The target was a bacterial HicB family protein: MSAIRLTSAIIRQGEWFVARCLEVEVTSQGKTLEDALNNLQEALELYFEDHDAPTGTTPIIAPVEVNVQ

The starting nanobody, numbered sequentially along its chain, was: QVQLQESGGGLVQAGGSLRLSCAASGTSSPFNKSGWYRQAPGKEREFVATIFVLDTIDYADSVKGRFTISRDNAKNTVYLQMNSLKPEDTAVYYCAVRKFGSKGPRYWGQGTQVTVSS

In silico complex, binder last:
């Protein structure tokens, strides 16, 4: 048994928190931040039953400034 | 007791199509994860396709673009549409579901034979 650390991005949509993993295409949601992350963890564990752990580079999170009309 | 019944297997010529069904009884949808796996003679069972409770879908690279997983929650059934079949798709196909999370039981069907002739 081994643990890996993955990166999630979380957006509030109305009363929901939507959590999306950056390393693999898995998304979940919850009414609280904690629920969204717990649900994402469960979904990822089920996903990795059928897939090897990712071996790519760790995502970088960075802000970018853009001008809009 | 959760039971899964696969159907729709058979003999088909290369390039042909089959549609597999997996009907569940003893519990109701939605399942956290439903999927199809296959085992060819002399090989280990391999992942084919899964559909998750929020409708995220995942395919093995070898079947992308040819196979489509779907489900009908009202009929408590998961489907696998297999198009453009190749002889290397020959295997026993199993459906499996998780009603609960990764620490709960996974339930398996008995399998259905798919044979693709050249």
């Amino acid at each position: 048994m081994s643990a890996i650390r993955l990166t999630s991005a979380i957006i509030r949509q109305g009363e929901w928190f939507v959590a999306r993993c950056l390393e693999v295409e898995v998304t979940s949601q919850g009414k609280t931040l904690e629920d969204a992350l717990n649900n994402l963890q469960e979904a990822l564990e089920l996903y990795f039953e059928d897939h090897d752990a990712p071996t790519g580079t760790t995502p970088i999170i960075a802000p970018v400034e853009v001008n809009v009309q | 007791q959760v039971q899964l019944q696969e159907s729709g297997g058979g003999l088909v010529q290369a390039g042909g199509s089959l549609r597999l069904s997996c009907a569940a009884s003893g519990t109701s949808s939605p399942f956290n994860k439903s999927g199809w796996y296959r085992q060819a003679p002399g090989k280990e069972r391999e992942f084919v396709a899964t559909i998750f409770v929020l409708d995220t879908i995942d395919y093995a690279d070898s079947v992308k673009g040819r196979f489509t997983i779907s489900r009908d929650n009202a009929k408590n059934t998961v489907y696998l549409q297999m198009n453009s079949l190749k002889p290397e798709d020959t295997a026993v196909y199993y459906c499996a579901v998780r009603k609960f999370g990764s620490k709960g039981p996974r339930y398996w069907g008995q399998g259905t034979q798919v044979t693709v002739s050249s």

All structures and binding outcomes described here were computed, not measured.

Round 1 made three edits in the binder's CDR3: G101L, S102E and R106K. The starting design had no reliable placement on the target, so the old residues had no assignable contacts. The set was predicted to be damaging and was dropped. The variant could not be placed either, leaving the cause unknown.

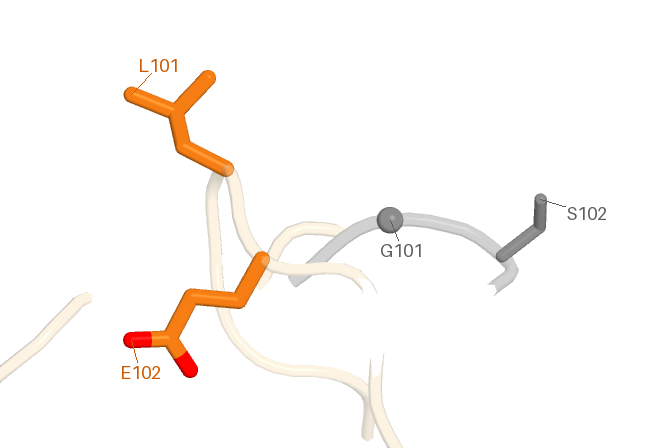
S102E and G101L, with the old binder laid onto the new pose, old side chains gray and new ones orange; target residues, blue elsewhere, are too distant to appear. Dashes in these pictures mark polar contacts in a single prediction; the text counts only contacts that most of the models share.

Round 2 paired T56S in CDR2 with S102R, again at positions without known partners. Removing a methyl group and adding a positive charge was predicted to be damaging. No dependable pose emerged to explain why, and the parent stayed.

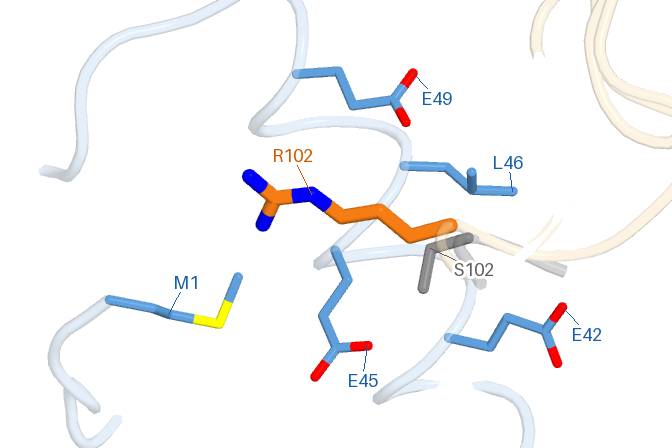
S102R beside target M1, E42, E45, L46 and E49.

Round 3 tried R98S, G101S and R106Y, replacing two arginines and a glycine in the unplaced CDR3. This too was predicted to be damaging, with the binding geometry still unresolved.

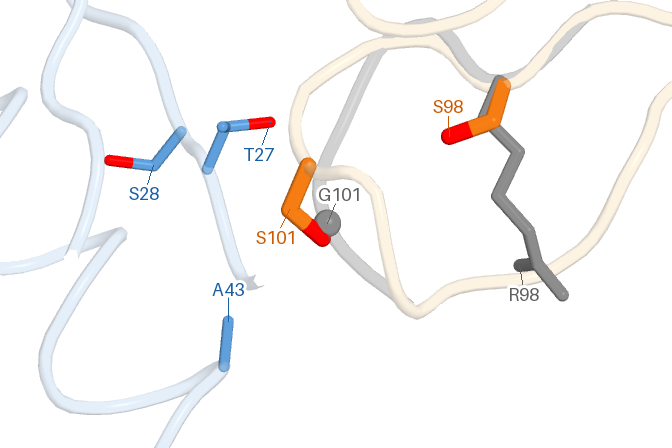
G101S and R98S near target T27, S28 and A43, with the old binder laid onto the new pose.

Round 4 put acids at three binder positions with no established contacts: T50E, G101E and S102D. The prediction was that they were damaging. Repulsion from the acid-rich target may have contributed, but there was no trustworthy pose to support that idea.

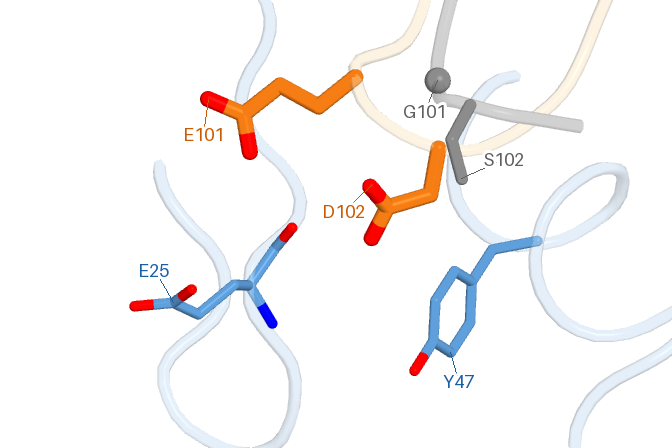
S102D and G101E near target E25 and Y47, with the old binder laid onto the new pose.

Round 5 combined D58N in CDR2 with K99L and P105S in CDR3, none of which had known partners. The edits were predicted to be tolerated, but they brought neither a gain nor a settled pose, so the starting design remained the parent.

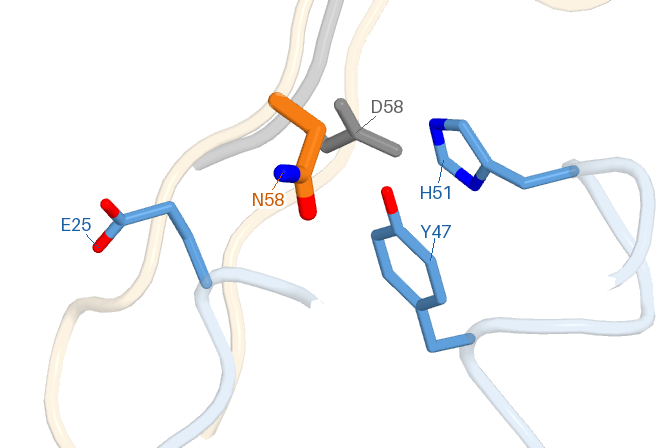
D58N beside target E25, Y47 and H51.

Round 6 made L54Y and D58H in CDR2, plus S102R, on that still unplaced parent. Predicted to be strongly advantageous, the set became the new parent and gave a defined pose. Binder Y54 lay against target strand residues S28 and Q29. H58 hydrogen-bonded to the backbone of target E25 and nestled against target Y47 and H51, while R102 only grazed target E42 and E45. The two new rings probably supplied useful packing surface, although neither was tested alone.

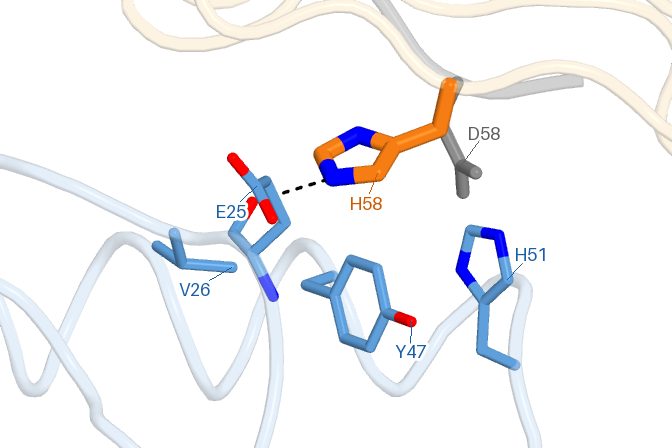
D58H among target E25, V26, Y47 and H51.

Round 7 introduced K99D, F100Y and R102E. Binder K99 had no lasting contact, F100 brushed target E42, and R102 brushed target E42 and E45. The combination was predicted to be severely damaging, and the pose became uncertain. An acid at position 102 may have been repelled by those target glutamates.

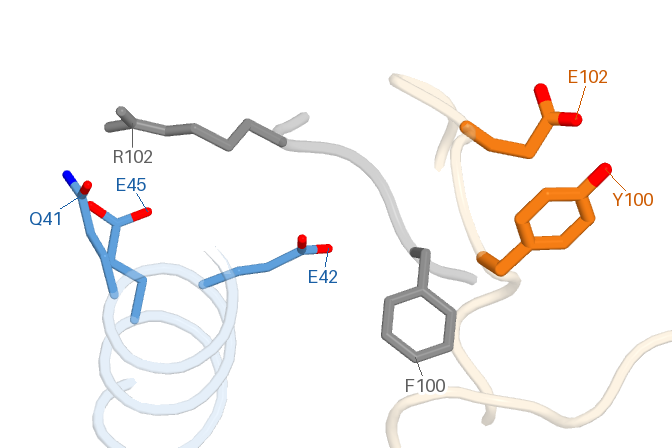
F100Y and R102E near target Q41, E42 and E45, with the variant laid onto the parent's pose.

In round 8, H58V replaced the histidine that met target E25, Y47 and H51, and R102G removed the arginine near target E42 and E45. The pair was predicted to be highly damaging and left no clear pose. Valine offers neither a flat ring nor a side-chain hydrogen bond, a plausible cost, though the glycine could also have mattered.

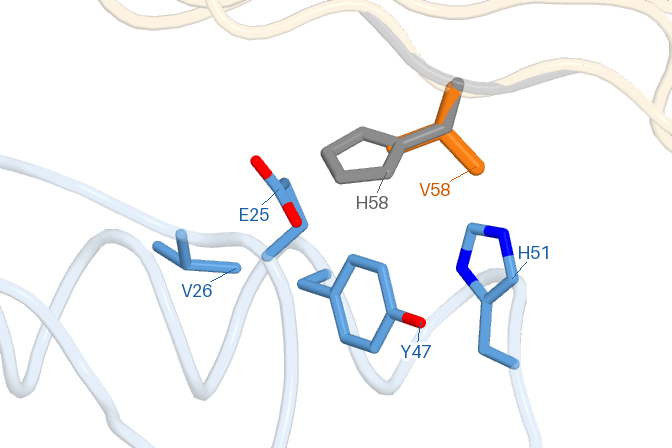
H58V near target E25, V26, Y47 and H51, with the variant laid onto the parent's pose.

Round 9 applied T56S and K99E. Binder T56 had skimmed target E25, V26 and T27, while K99 had no steady partner. These edits were predicted to be advantageous and were carried forward. S56 hydrogen-bonded to the backbone of target T27, E99 lightly touched target E42, and the unedited R102 gained packing and a hydrogen bond with target Q41. The smaller serine may have approached the strand more easily. T56S and S102R had fared poorly together in round 2, suggesting that their value depended on the surrounding sequence.

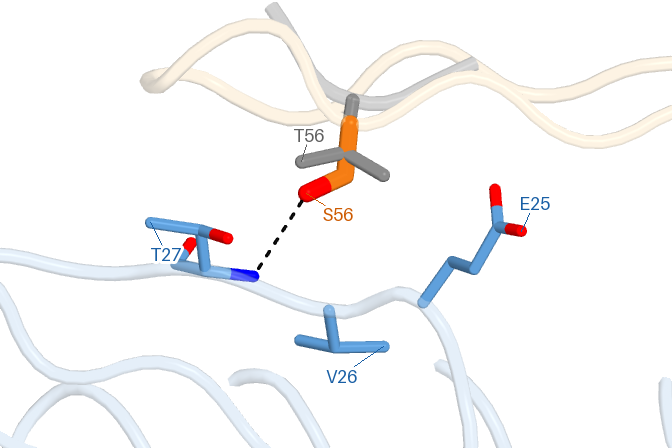
T56S beside target E25, V26 and T27.

Round 10 brought F31L and N32A in CDR1 and V53Y in CDR2. Of the old residues, only N32 had steady contacts, hydrogen-bonding to target E42 and resting on target L46. The trio was predicted to be advantageous and became the parent. A32 kept only a faint contact with L46, and neither L31 nor Y53 consistently reached the target. Elsewhere, binder Y54 gained packing and a backbone hydrogen bond with target T27, plus a hydrogen bond to target N39, while R102 lost its bond to target Q41. The edited residues' own contacts did not explain the gain, which may have come from a reseating of CDR2.

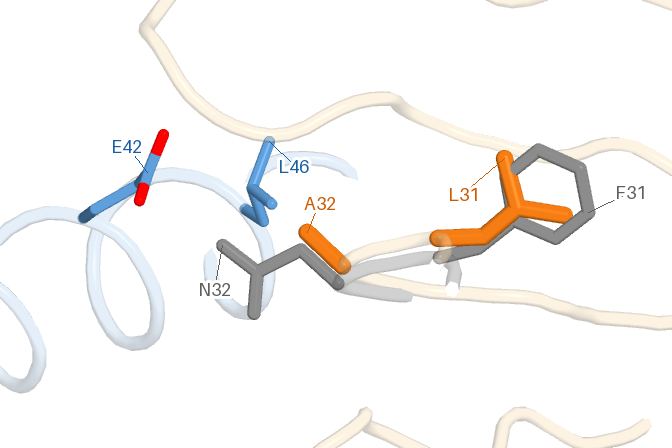
N32A and F31L with target E42 and L46.

Round 11 tested K33N, S56Y and R102G. Binder K33 had formed salt bridges with target E49 and D50, and had both packed against target L46 and hydrogen-bonded to its backbone. S56 had bonded to target T27, and R102 by now had a salt bridge to target E45 and a backbone hydrogen bond to target E42. The edits were predicted to be very damaging, and no reliable pose remained. Lost charge pairing and crowding at position 56 were both plausible causes.

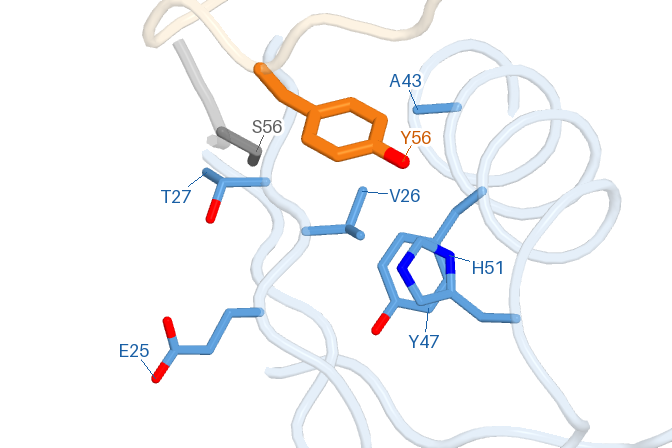
S56Y with target E25, V26, T27, A43, Y47 and H51.

Round 12 replaced three CDR2 rings through F52L, Y54G and H58N. F52 had rested on target A43, L46 and Y47, Y54 on target T27 to Q29 and N39, and H58 on target Y47 and H51. This was predicted to be severely damaging, and the binder could no longer be placed. The replacements probably could not cover the same surface.

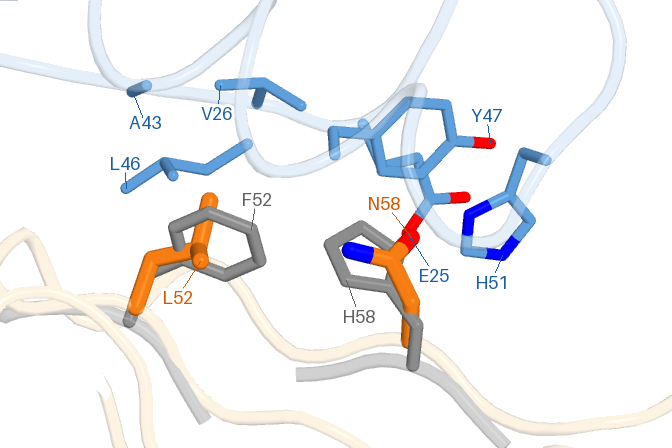
H58N and F52L with target E25, V26, A43, L46, Y47 and H51.

Round 13 made K33M and R106Y, exchanging two binder residues that each formed salt bridges with target E49 and D50. The prediction marked the pair as highly damaging, with no dependable pose. Methionine and tyrosine keep bulk but lack positive charge, which suggested that this acidic stretch of helix needed more than packing.

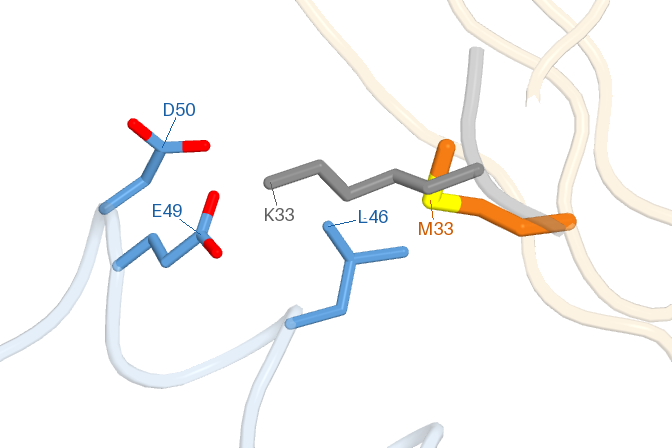
K33M beside target L46, E49 and D50.

Round 14 combined S56A, G101Y and R102H. Binder S56 had bonded to target T27, the backbones of G101 and R102 to target E42, and the arginine side chain had paired with target E45. The set was predicted to be strongly damaging, although a pose survived. Both backbone bonds to E42 persisted, but the E45 salt bridge and T27 bond were gone, and A56 merely brushed target E25. Losing the hydroxyl and the long, charged side chain likely accounted for the decline.

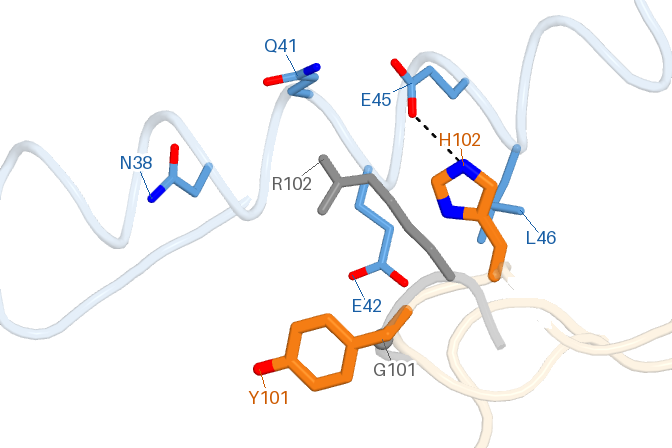
R102H and G101Y with target N38, Q41, E42, E45 and L46.

Round 15 tried T50R, F52V and R102L. Binder T50 had just reached target D50, F52 had covered target A43, L46 and Y47, and R102 had engaged target E42 and E45. Together the edits were predicted to be very damaging, leaving the placement uncertain. A new arginine near an acid apparently could not offset the loss of a ring and a salt bridge, and may itself have fitted badly.

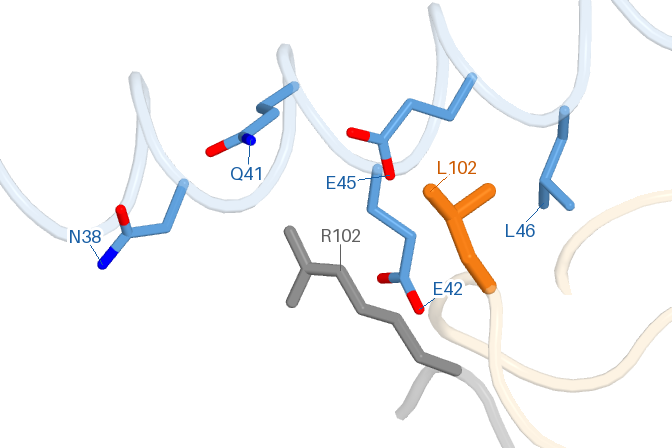
R102L near target N38, Q41, E42, E45 and L46, with the variant laid onto the parent's pose.

Round 16 made F52Y, Y54R and S56F, where the old residues had met the target's hydrophobic helix patch, its T27 to Q29 strand and its T27 backbone, respectively. These were predicted to be severely damaging, and the parent was kept. With no clear pose, the cause remained open: a buried hydroxyl at 52, a missing ring at 54 or excess bulk at 56.

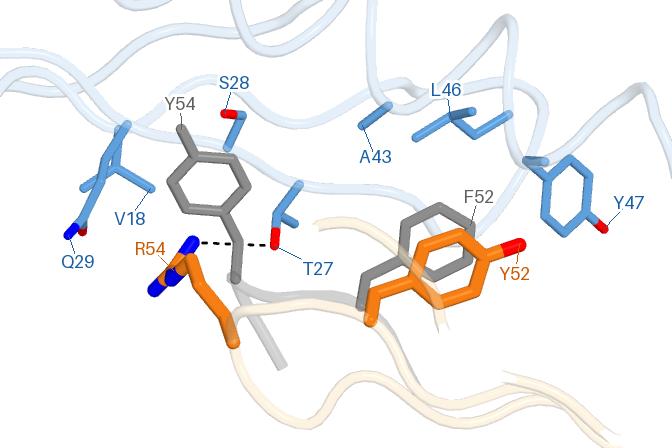
Y54R and F52Y with target V18, T27, S28, Q29, A43, L46 and Y47.

The best design came from round 10 and carried F31L, N32A, V53Y, L54Y, T56S, D58H, K99E and S102R. It was predicted to be far better than the start, with moderate confidence in its modelled interface.

Its sequence was: QVQLQESGGGLVQAGGSLRLSCAASGTSSPLAKSGWYRQAPGKEREFVATIFYYDSIHYADSVKGRFTISRDNAKNTVYLQMNSLKPEDTAVYYCAVREFGRKGPRYWGQGTQVTVSS

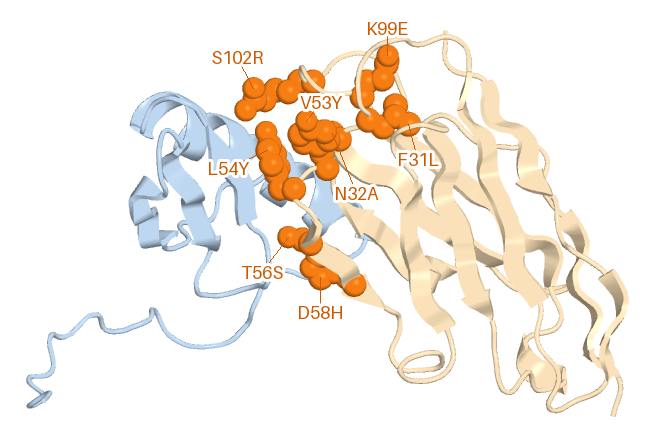
The whole final complex, with the target pale blue, the binder pale orange and side chains that differ from the start as orange spheres.

Against this target, the predictions favored an aromatic CDR2 accompanied by positive charge in the other loops. In CDR2, that meant F52 on target A43, L46 and Y47, Y54 along target T27 to Q29 and N39, and H58 at target E25, Y47 and H51, with a small hydroxyl side chain at 56 for the target's T27 backbone.

The target's acidic helix was best matched by long, basic side chains: binder K33 and R106 for E49 and D50, binder R98 for E49, and binder R102 for E45. The binder's backbone at 101 and 102 held target E42, while framework Y37 and F47 lay against target D50, with F47 also reaching target H51.

The predictions disfavored sets of edits that removed those positive charges, stripped the CDR2 rings or put a bulky residue at 56. Because edits always came in groups, each single-position preference remained an inference.